Designing a nanobody against Wag31

How can a binder grip a largely helical surface where greasy side chains lie among charged ones? It must bury the former without stranding the latter away from water or a partner. That is the problem posed by Wag31, a mycobacterial cell wall synthesis protein. All structures and effects on binding here are a model's computed guesses, not measured results.

Target sequence: MGDGELTAEDLRNVTFEKPPWGKRGYDEKSVQDFVALAARRLDGRGHLSAEDVRAVRFNKPPFGKRGFDEQQVDALLDDIAAAIADLDA

Starting nanobody: QVQLVESGGGLVQPGGSLRLSCAASGSTSNVKLMGWYRQAPGEQRESVASMFGEVLPLYADSVKGRFTISRDNAKNTVALQMNSLKPEDTAVYYCHALSILGGGTTDYWGQGTQVTVSS

Predicted complex (target, then binder):
């Protein structure tokens, strides 16, 4: 977890682990697309609020795919929402 | 390459309604966000409403409750229903599309349509 200064470059380089054995995570493409949108917001482009980040939901991955670990993605979403709230403050 | 074709602007009295529509064509498979920006004279272009996918609408605070965005990904169209219009909504409204592929993003813009709210 970062030191409270999450940046667009941090988001461009983020990686997620697969979920625990026996679990399916979030769809990879959907998460990657949303993280790209959030990076744009941290660069000062577009309109994405902390409320919007908290509202986002991701589907399960396609059959045969495990996706990204839900807890890791959820933790990053919390960090993104906090960073955006600081910009709006 | 994505092309955006807008329609629906015009002149309306305060309290009135308008519906803007925009169709995307070309290489649209990676268009993840479609929506609307606006620019009034002497002001910077600002985001009004956008749809991420088909299920996450994003609205500027100034239009929440009055504007409703909808998107039809099968037809690559987005529409903006604008109700309870105020003189402050007067602006050129631009359709916007965001293509996301890998880590890269590309913005596409329409030509703009004038919306005028005046007595």
């Amino acid at each position: 977890m970062g030191d409270g200064e999450l940046t667009a470059e941090d988001l461009r380089n983020v990686t997620f682990e697969k979920p625990p054995w026996g679990k399916r995570g979030y769809d990879e493409k959907s998460v990657q697309d949303f993280v790209a949108l959030a990076a744009r917001r941290l660069d000062g482009r577009g309109h994405l609020s902390a409320e919007d980040v908290r509202a986002v939901r991701f589907n399960k991955p396609p059959f045969g795919k495990r996706g990204f670990d839900e807890q890791q993605v959820d933790a990053l979403l919390d960090d993104i929402a906090a960073a955006i709230a600081d910009l709006d403050a | 390459q994505v092309q955006l074709v807008e329609s629906g602007g015009g002149l309306v009295q305060p309290g009135g309604s308008l519906r803007l529509s925009c169709a995307a064509s070309g290489s649209t498979s990676n268009v993840k966000l479609m929506g609307w920006y606006r620019q009034a004279p002497g002001e910077q272009r600002e985001s009004v409403a956008s749809m991420f996918g088909e299920v996450l609408p994003l609205y500027a605070d100034s239009v929440k409750g009055r504007f409703t965005i909808s998107r039809d990904n099968a037809k690559n169209t987005v529409a903006l229903q604008m109700n309870s219009l105020k003189p402050e909504d007067t602006a050129v409204y631009y359709c916007h599309a965001l293509s996301i592929l890998g880590g890269g993003t590309t913005d596409y813009w329409g030509q703009g349509t004038q919306v005028t709210v005046s007595s």

Numbering is sequential along each chain. Each mutant is made from, and compared with, the current lead, initially the starting nanobody. Mutations are always in the binder, mostly in its binding loops, CDR1 to CDR3.

How do tyrosine in place of Phe52 and proline in place of Ile100 alter recognition of the target? Prediction: recognition worsens greatly. In CDR2, Phe52 lies against the target's Asp33, Phe34 and Leu37, while Ile100 in CDR3 meets the target's Asp33 and Ala36. The mutant cannot be placed reliably, so we can only guess that a buried hydroxyl or a kinked loop is responsible.

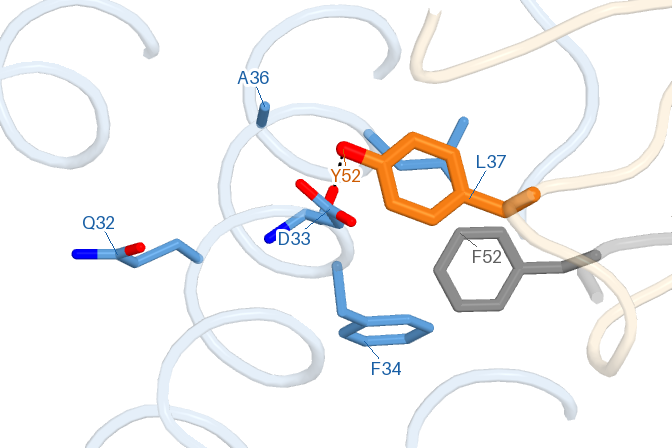
Tyrosine in place of Phe52 near the target's Asp33, Phe34 and Leu37, with the old side chain gray, the new one orange and target residues blue. Each close-up shows one of several predicted models, with close polar atoms joined by dashes; the text goes by what most predictions agree on, which may be fewer bonds.

How would you describe the impact of aspartate in place of Ser99 and glutamate in place of Thr105? Prediction: negative, most likely. Both sit in CDR3, where Ser99 has no lasting contact and Thr105 hydrogen-bonds to the target's Arg40. Acids might seem to suit an arginine, but no dependable binding arrangement emerges.

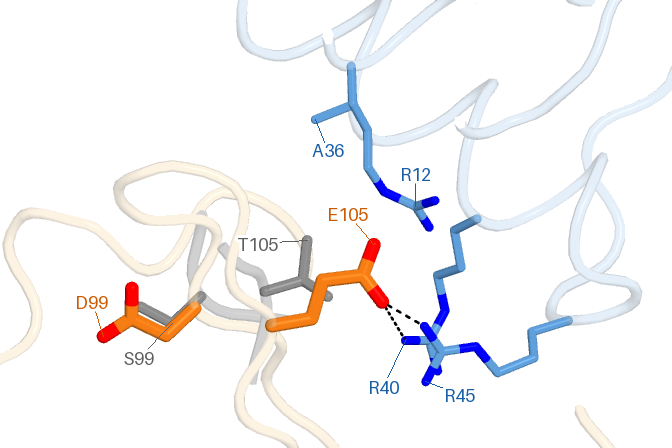
Aspartate in place of Ser99 and glutamate in place of Thr105, with the target's Arg12, Arg40 and Arg45.

Is binding impaired by phenylalanine in place of Leu33 and isoleucine in place of Leu58? Prediction: yes, severely. Leu33 in CDR1 grazes the target's Leu37, and Leu58 in CDR2 rests on the target's Leu48 and Asp52. The ring may be too bulky, though the mutant's position is too uncertain to tell.

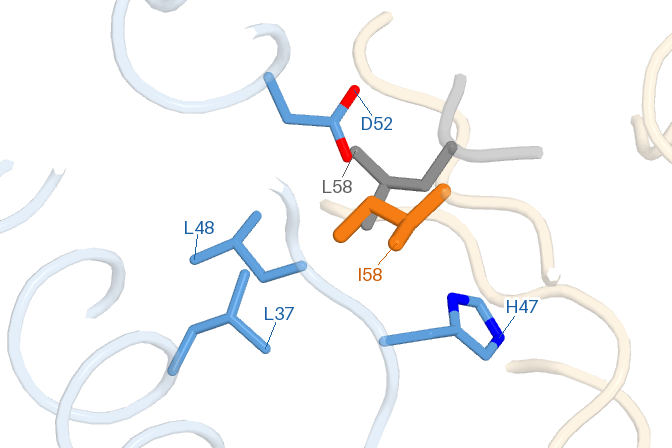
Isoleucine in place of Leu58, with the target's Leu48 and Asp52.

True or false: with tyrosine in place of Lys32 and tryptophan in place of Thr105, the binder falls behind the current lead. Prediction: true, it binds far less well. Lys32 in CDR1 forms a salt bridge with the target's Asp33, despite the like charge of the target's Lys29 nearby. Tyrosine cannot keep that bridge, and tryptophan may crowd the target's Arg40, but the modelled complex is unreliable.

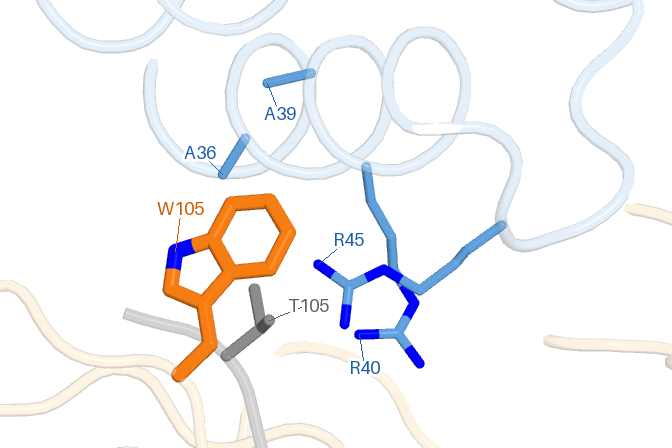
Tryptophan in place of Thr105, with the target's Arg40 and Arg45.

What do tryptophan in place of Phe52 and serine in place of Leu58 do to recognition? Prediction: it worsens greatly. One hydrophobic contact residue grows while another turns small and polar. Either could spoil the fit of CDR2, and no trustworthy placement is found.

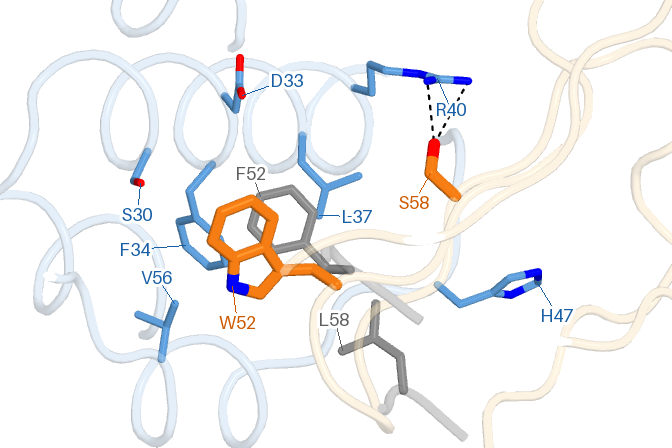
Tryptophan in place of Phe52 and serine in place of Leu58, with the target's Phe34, Leu37 and His47.

What is the impact of tryptophan in place of Phe52 with lysine in place of Leu98? Prediction: strongly negative, most likely. Leu98 in CDR3 leans on the target's Arg40, so lysine could bring like charges together. The docking is again uncertain, and tryptophan may share the blame.

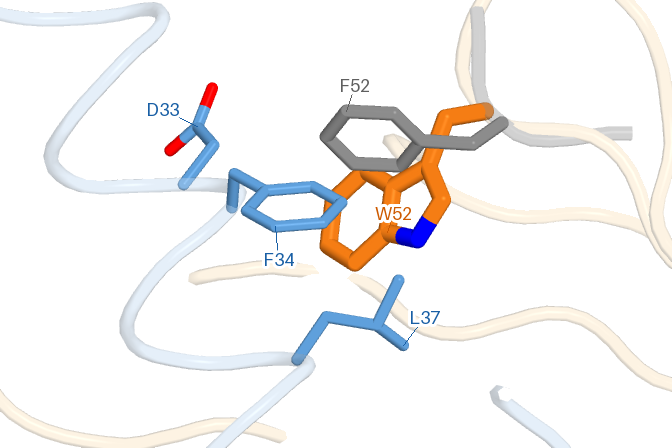
Tryptophan in place of Phe52, overlaid on the earlier design's pose, with the target's Asp33, Phe34 and Leu37.

Is binding impaired by glutamine in place of Tyr59 and glutamate in place of Ser99? Prediction: not at all; it's enhanced, and this mutant becomes the current lead. Position 59 in CDR2 keeps its hydrogen bond to the target's His47, which uses the binder's backbone. Glu99 finds no regular partner, and the binder's Thr105 loses its packing against the target's Arg40. These contacts do not explain the gain.

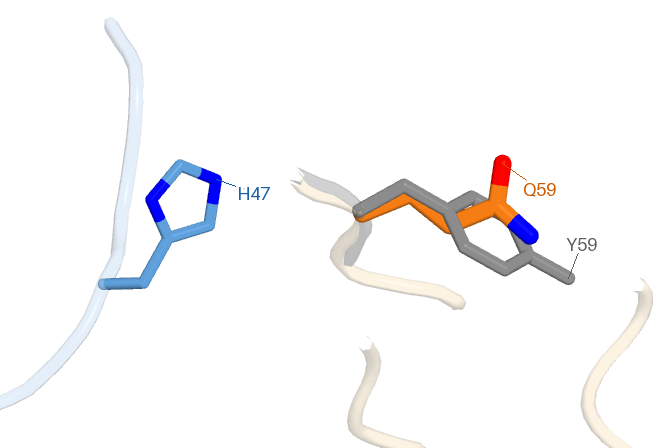
Glutamine in place of Tyr59, with the target's His47.

True or false: isoleucine in place of Leu58 and arginine in place of Gly102 weaken binding. Prediction: true, it binds less well. Ile58 keeps leucine's contacts and adds the target's His47, while the binder's Leu56 reaches the target's Phe34. Arg102 in CDR3, like the glycine, touches nothing consistently. Perhaps positive charge is unwelcome near this arginine-rich surface, but the contacts offer no explanation.

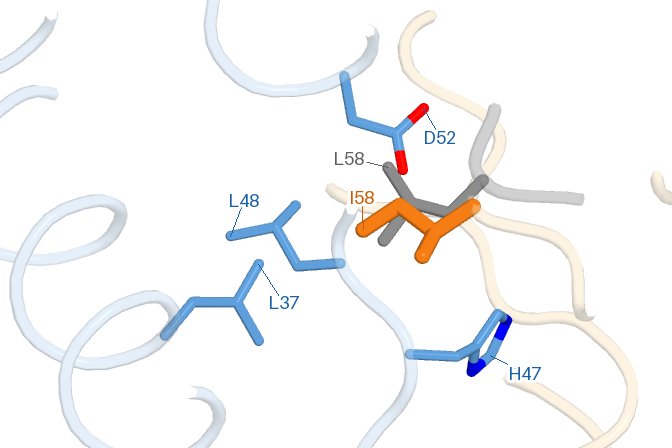
Isoleucine in place of Leu58, with the target's His47, Leu48 and Asp52.

How do aspartate in place of Pro57 and phenylalanine in place of Gly103 alter recognition? Prediction: recognition improves, and both are carried forward. Position 57 in CDR2 only skims the target's Asp52, before and after. Gly103 in CDR3 merely brushed the target's Ala36, whereas the new ring nestles among the target's Leu11, Arg12, Val35, Ala36 and Ala39. Covering this mostly hydrophobic patch plausibly drives the gain, although neither mutation is tried alone.

Elsewhere, the binder's framework residue Tyr37 takes over from Gln59 in hydrogen-bonding to the target's His47. The binder's Leu56 gains the target's Asp52, and its Ile100 leaves the target's Asp33.

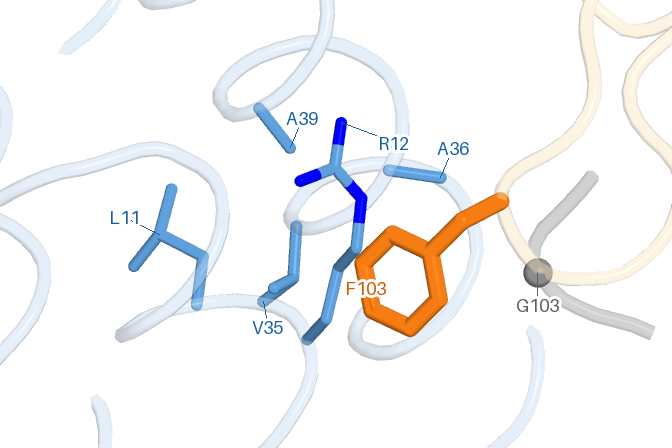
Phenylalanine in place of Gly103, with the target's Leu11, Arg12, Val35, Ala36 and Ala39.

How would you describe the impact of proline in place of Asp57 and isoleucine in place of Leu58? Prediction: negative, most likely. The restored proline remains peripheral, Ile58 loses the target's Leu48, and the binder's Leu56 loses the target's Asp52. Aspartate may therefore have been helping, perhaps through loop shape.

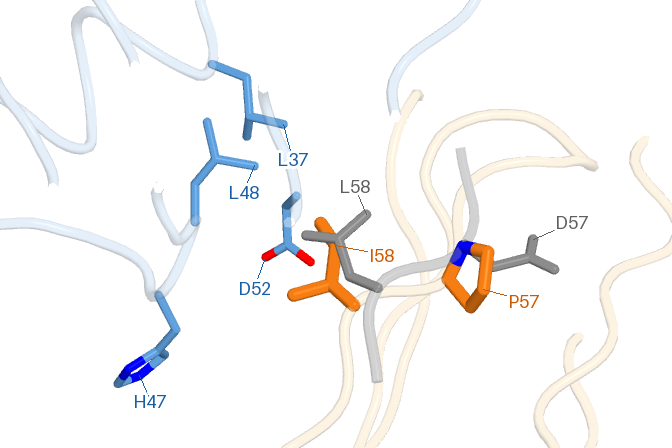
Proline in place of Asp57 and isoleucine in place of Leu58, with the target's Leu48 and Asp52.

Is binding impaired by asparagine in place of Ser50 and tyrosine in place of Phe103? Prediction: yes, severely. Position 50 in CDR2 loses its faint touch on the target's His47. Tyr103 hydrogen-bonds to the backbone of the target's Leu11 but gives up the target's Ala39. The new bond may not repay the cost of burying a hydroxyl, or asparagine may be the problem.

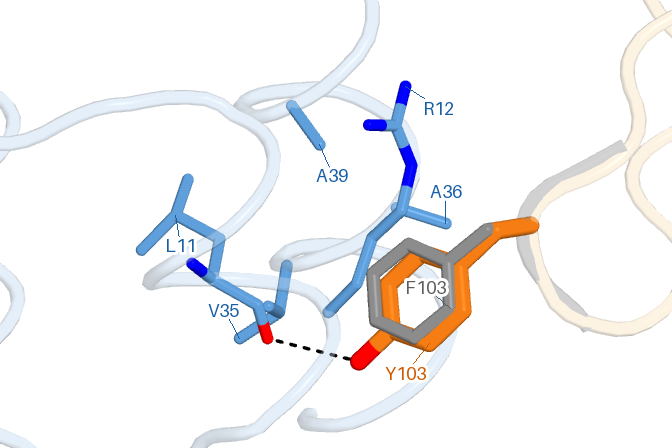
Tyrosine in place of Phe103, with the target's Leu11, Arg12, Val35, Ala36 and Ala39.

True or false: with threonine in place of Val55 and isoleucine in place of Leu58, binding suffers. Prediction: false; it binds about as well, and the current lead stays. Val55 in CDR2 lies against the target's Val56 and Arg57, whereas threonine just grazes that arginine. Ile58 retains only the target's Asp52. The lost contacts appear to cost little here.

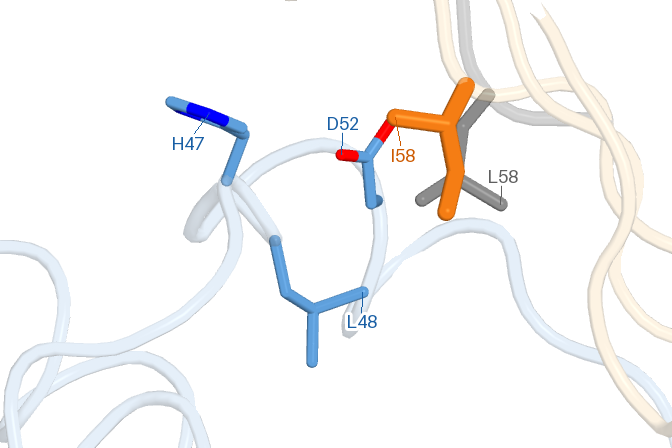
Isoleucine in place of Leu58, with the target's His47, Leu48 and Asp52.

How does recognition change with alanine in place of Leu58 and serine in place of Thr105? Prediction: it worsens greatly. Ala58 trades the target's Leu48 and Asp52 for His47, and Ser105 loses the threonine's hydrogen bonds to the target's Arg40 and Arg45. The binder shifts, gaining some contacts, but its Tyr37 leaves the target's His47 and its Phe52 leaves the target's Phe34. The smaller side chains probably fail to brace the interface.

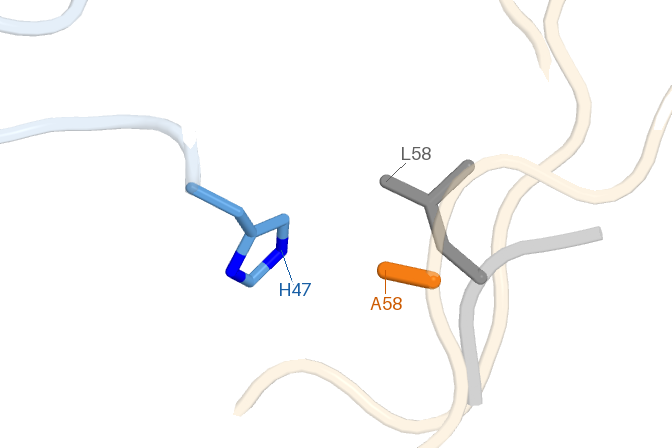
Alanine in place of Leu58 beside the target's His47, with the old binder overlaid on the new pose.

What is the impact of threonine in place of Val55 and glutamate in place of Thr105? Prediction: strongly negative, most likely. Thr55 loses contact, while Glu105 forms salt bridges with the target's Arg40 and Arg45. However, the binder's Asp107 loses its bridge to that same Arg45, and its Tyr37 leaves the target's His47. Since Thr55 was tolerated earlier, suspicion falls on glutamate, which may displace existing partnerships.

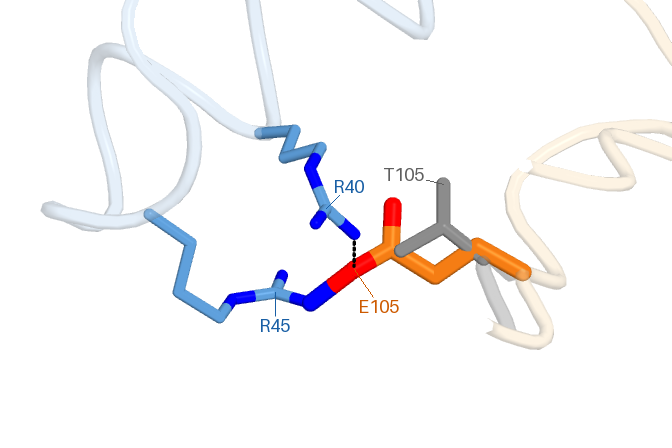
Glutamate in place of Thr105, with the target's Arg40 and Arg45.

Is binding impaired by isoleucine in place of Leu33 and leucine in place of Phe52? Prediction: yes, severely. Ile33 makes fuller contact with the target's Leu37, but Leu52 hardly reaches it and abandons the target's Asp33 and Phe34. The binder's Leu58 also loses the target's Leu48. Leucine seems a poor substitute for the broad, flat ring.

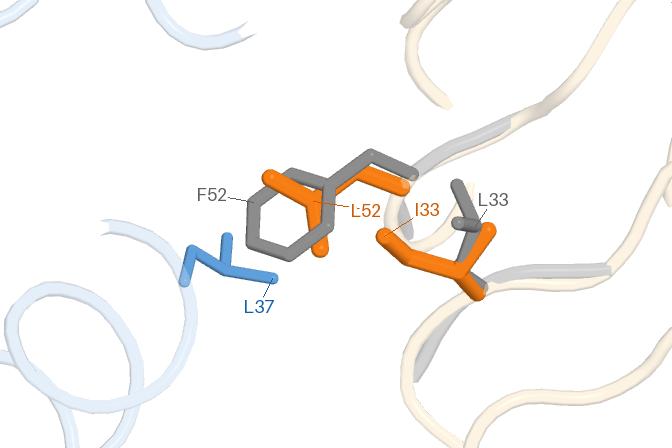
Isoleucine in place of Leu33 and leucine in place of Phe52 near the target's Leu37, with the old binder overlaid on the new pose.

True or false: isoleucine in place of Leu58 and serine in place of Gly104 weaken binding. Prediction: false; it binds better now, and this mutant becomes the current lead. Ile58 again keeps only the target's Asp52, and position 104 in CDR3 has no stable contact before or after. Serine might steady the loop beside the binder's Phe103, but the contacts leave the gain unexplained.

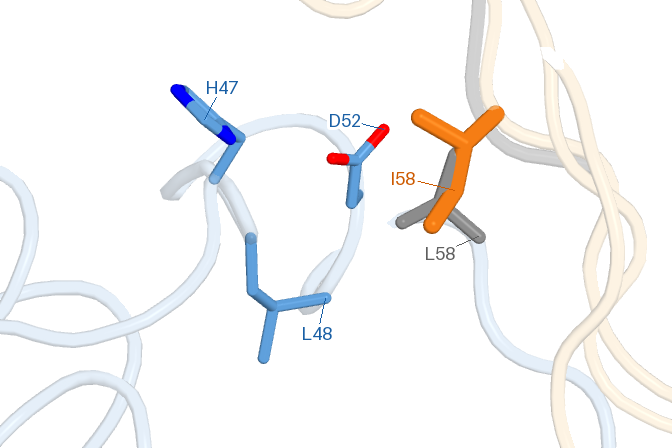
Isoleucine in place of Leu58, with the target's His47, Leu48 and Asp52.

How do valine in place of Leu56 and tryptophan in place of Ile58 alter recognition? Prediction: recognition worsens. Trp58 adds the target's His47, but the shorter valine in CDR2 loses the target's Ala55. The binder's Val55 also loses a backbone hydrogen bond to the target's Arg57, and its Asp107 loses the bridge to the target's Arg45. These losses probably outweigh the added packing.

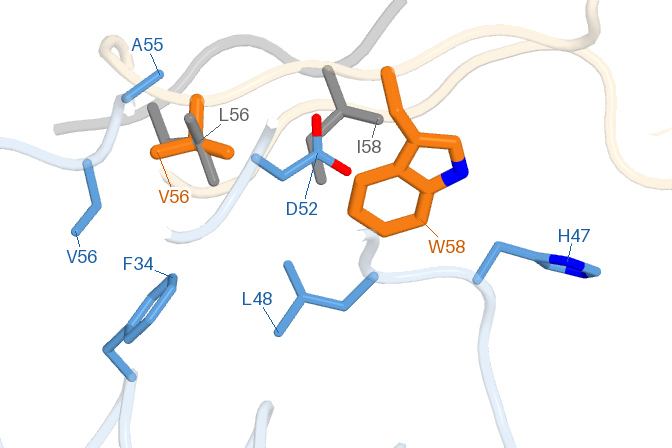
Valine in place of Leu56 and tryptophan in place of Ile58, with the target's His47, Asp52, Ala55 and Val56.

The best design overall carries Asp57, Ile58, Gln59, Glu99, Phe103 and Ser104. It is predicted to bind far better than the starting nanobody, with a confidently modelled interface.

Final nanobody: QVQLVESGGGLVQPGGSLRLSCAASGSTSNVKLMGWYRQAPGEQRESVASMFGEVLDIQADSVKGRFTISRDNAKNTVALQMNSLKPEDTAVYYCHALEILGFSTTDYWGQGTQVTVSS

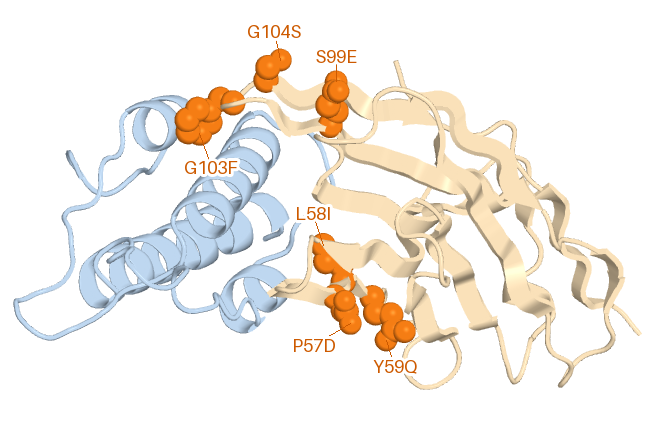
The final complex, with the target pale blue, the binder pale orange and side chains that differ from the start as orange spheres.

So what does Wag31 want from a binder? The predictions favor two phenylalanines: Phe52 against the target's Phe34 and Leu37, and Phe103 on the target's patch around Leu11, Val35 and Ala36. They favor medium-sized aliphatic side chains at binder positions 56 and 58, near the target's Asp52. Around these, the binder's Lys32 pairs with the target's Asp33, and its Tyr37 hydrogen-bonds to the target's His47. Its Thr105 and Asp107 engage the target's Arg40 and Arg45, with the binder's Leu98 supplying packing.

Although every mutation came with a partner, the predictions argue against replacing either phenylalanine or Thr105, making position 58 tiny or very bulky, or adding positive charge to CDR3. An extra hydrogen bond or salt bridge is no guarantee of better predicted binding, so check what it displaces.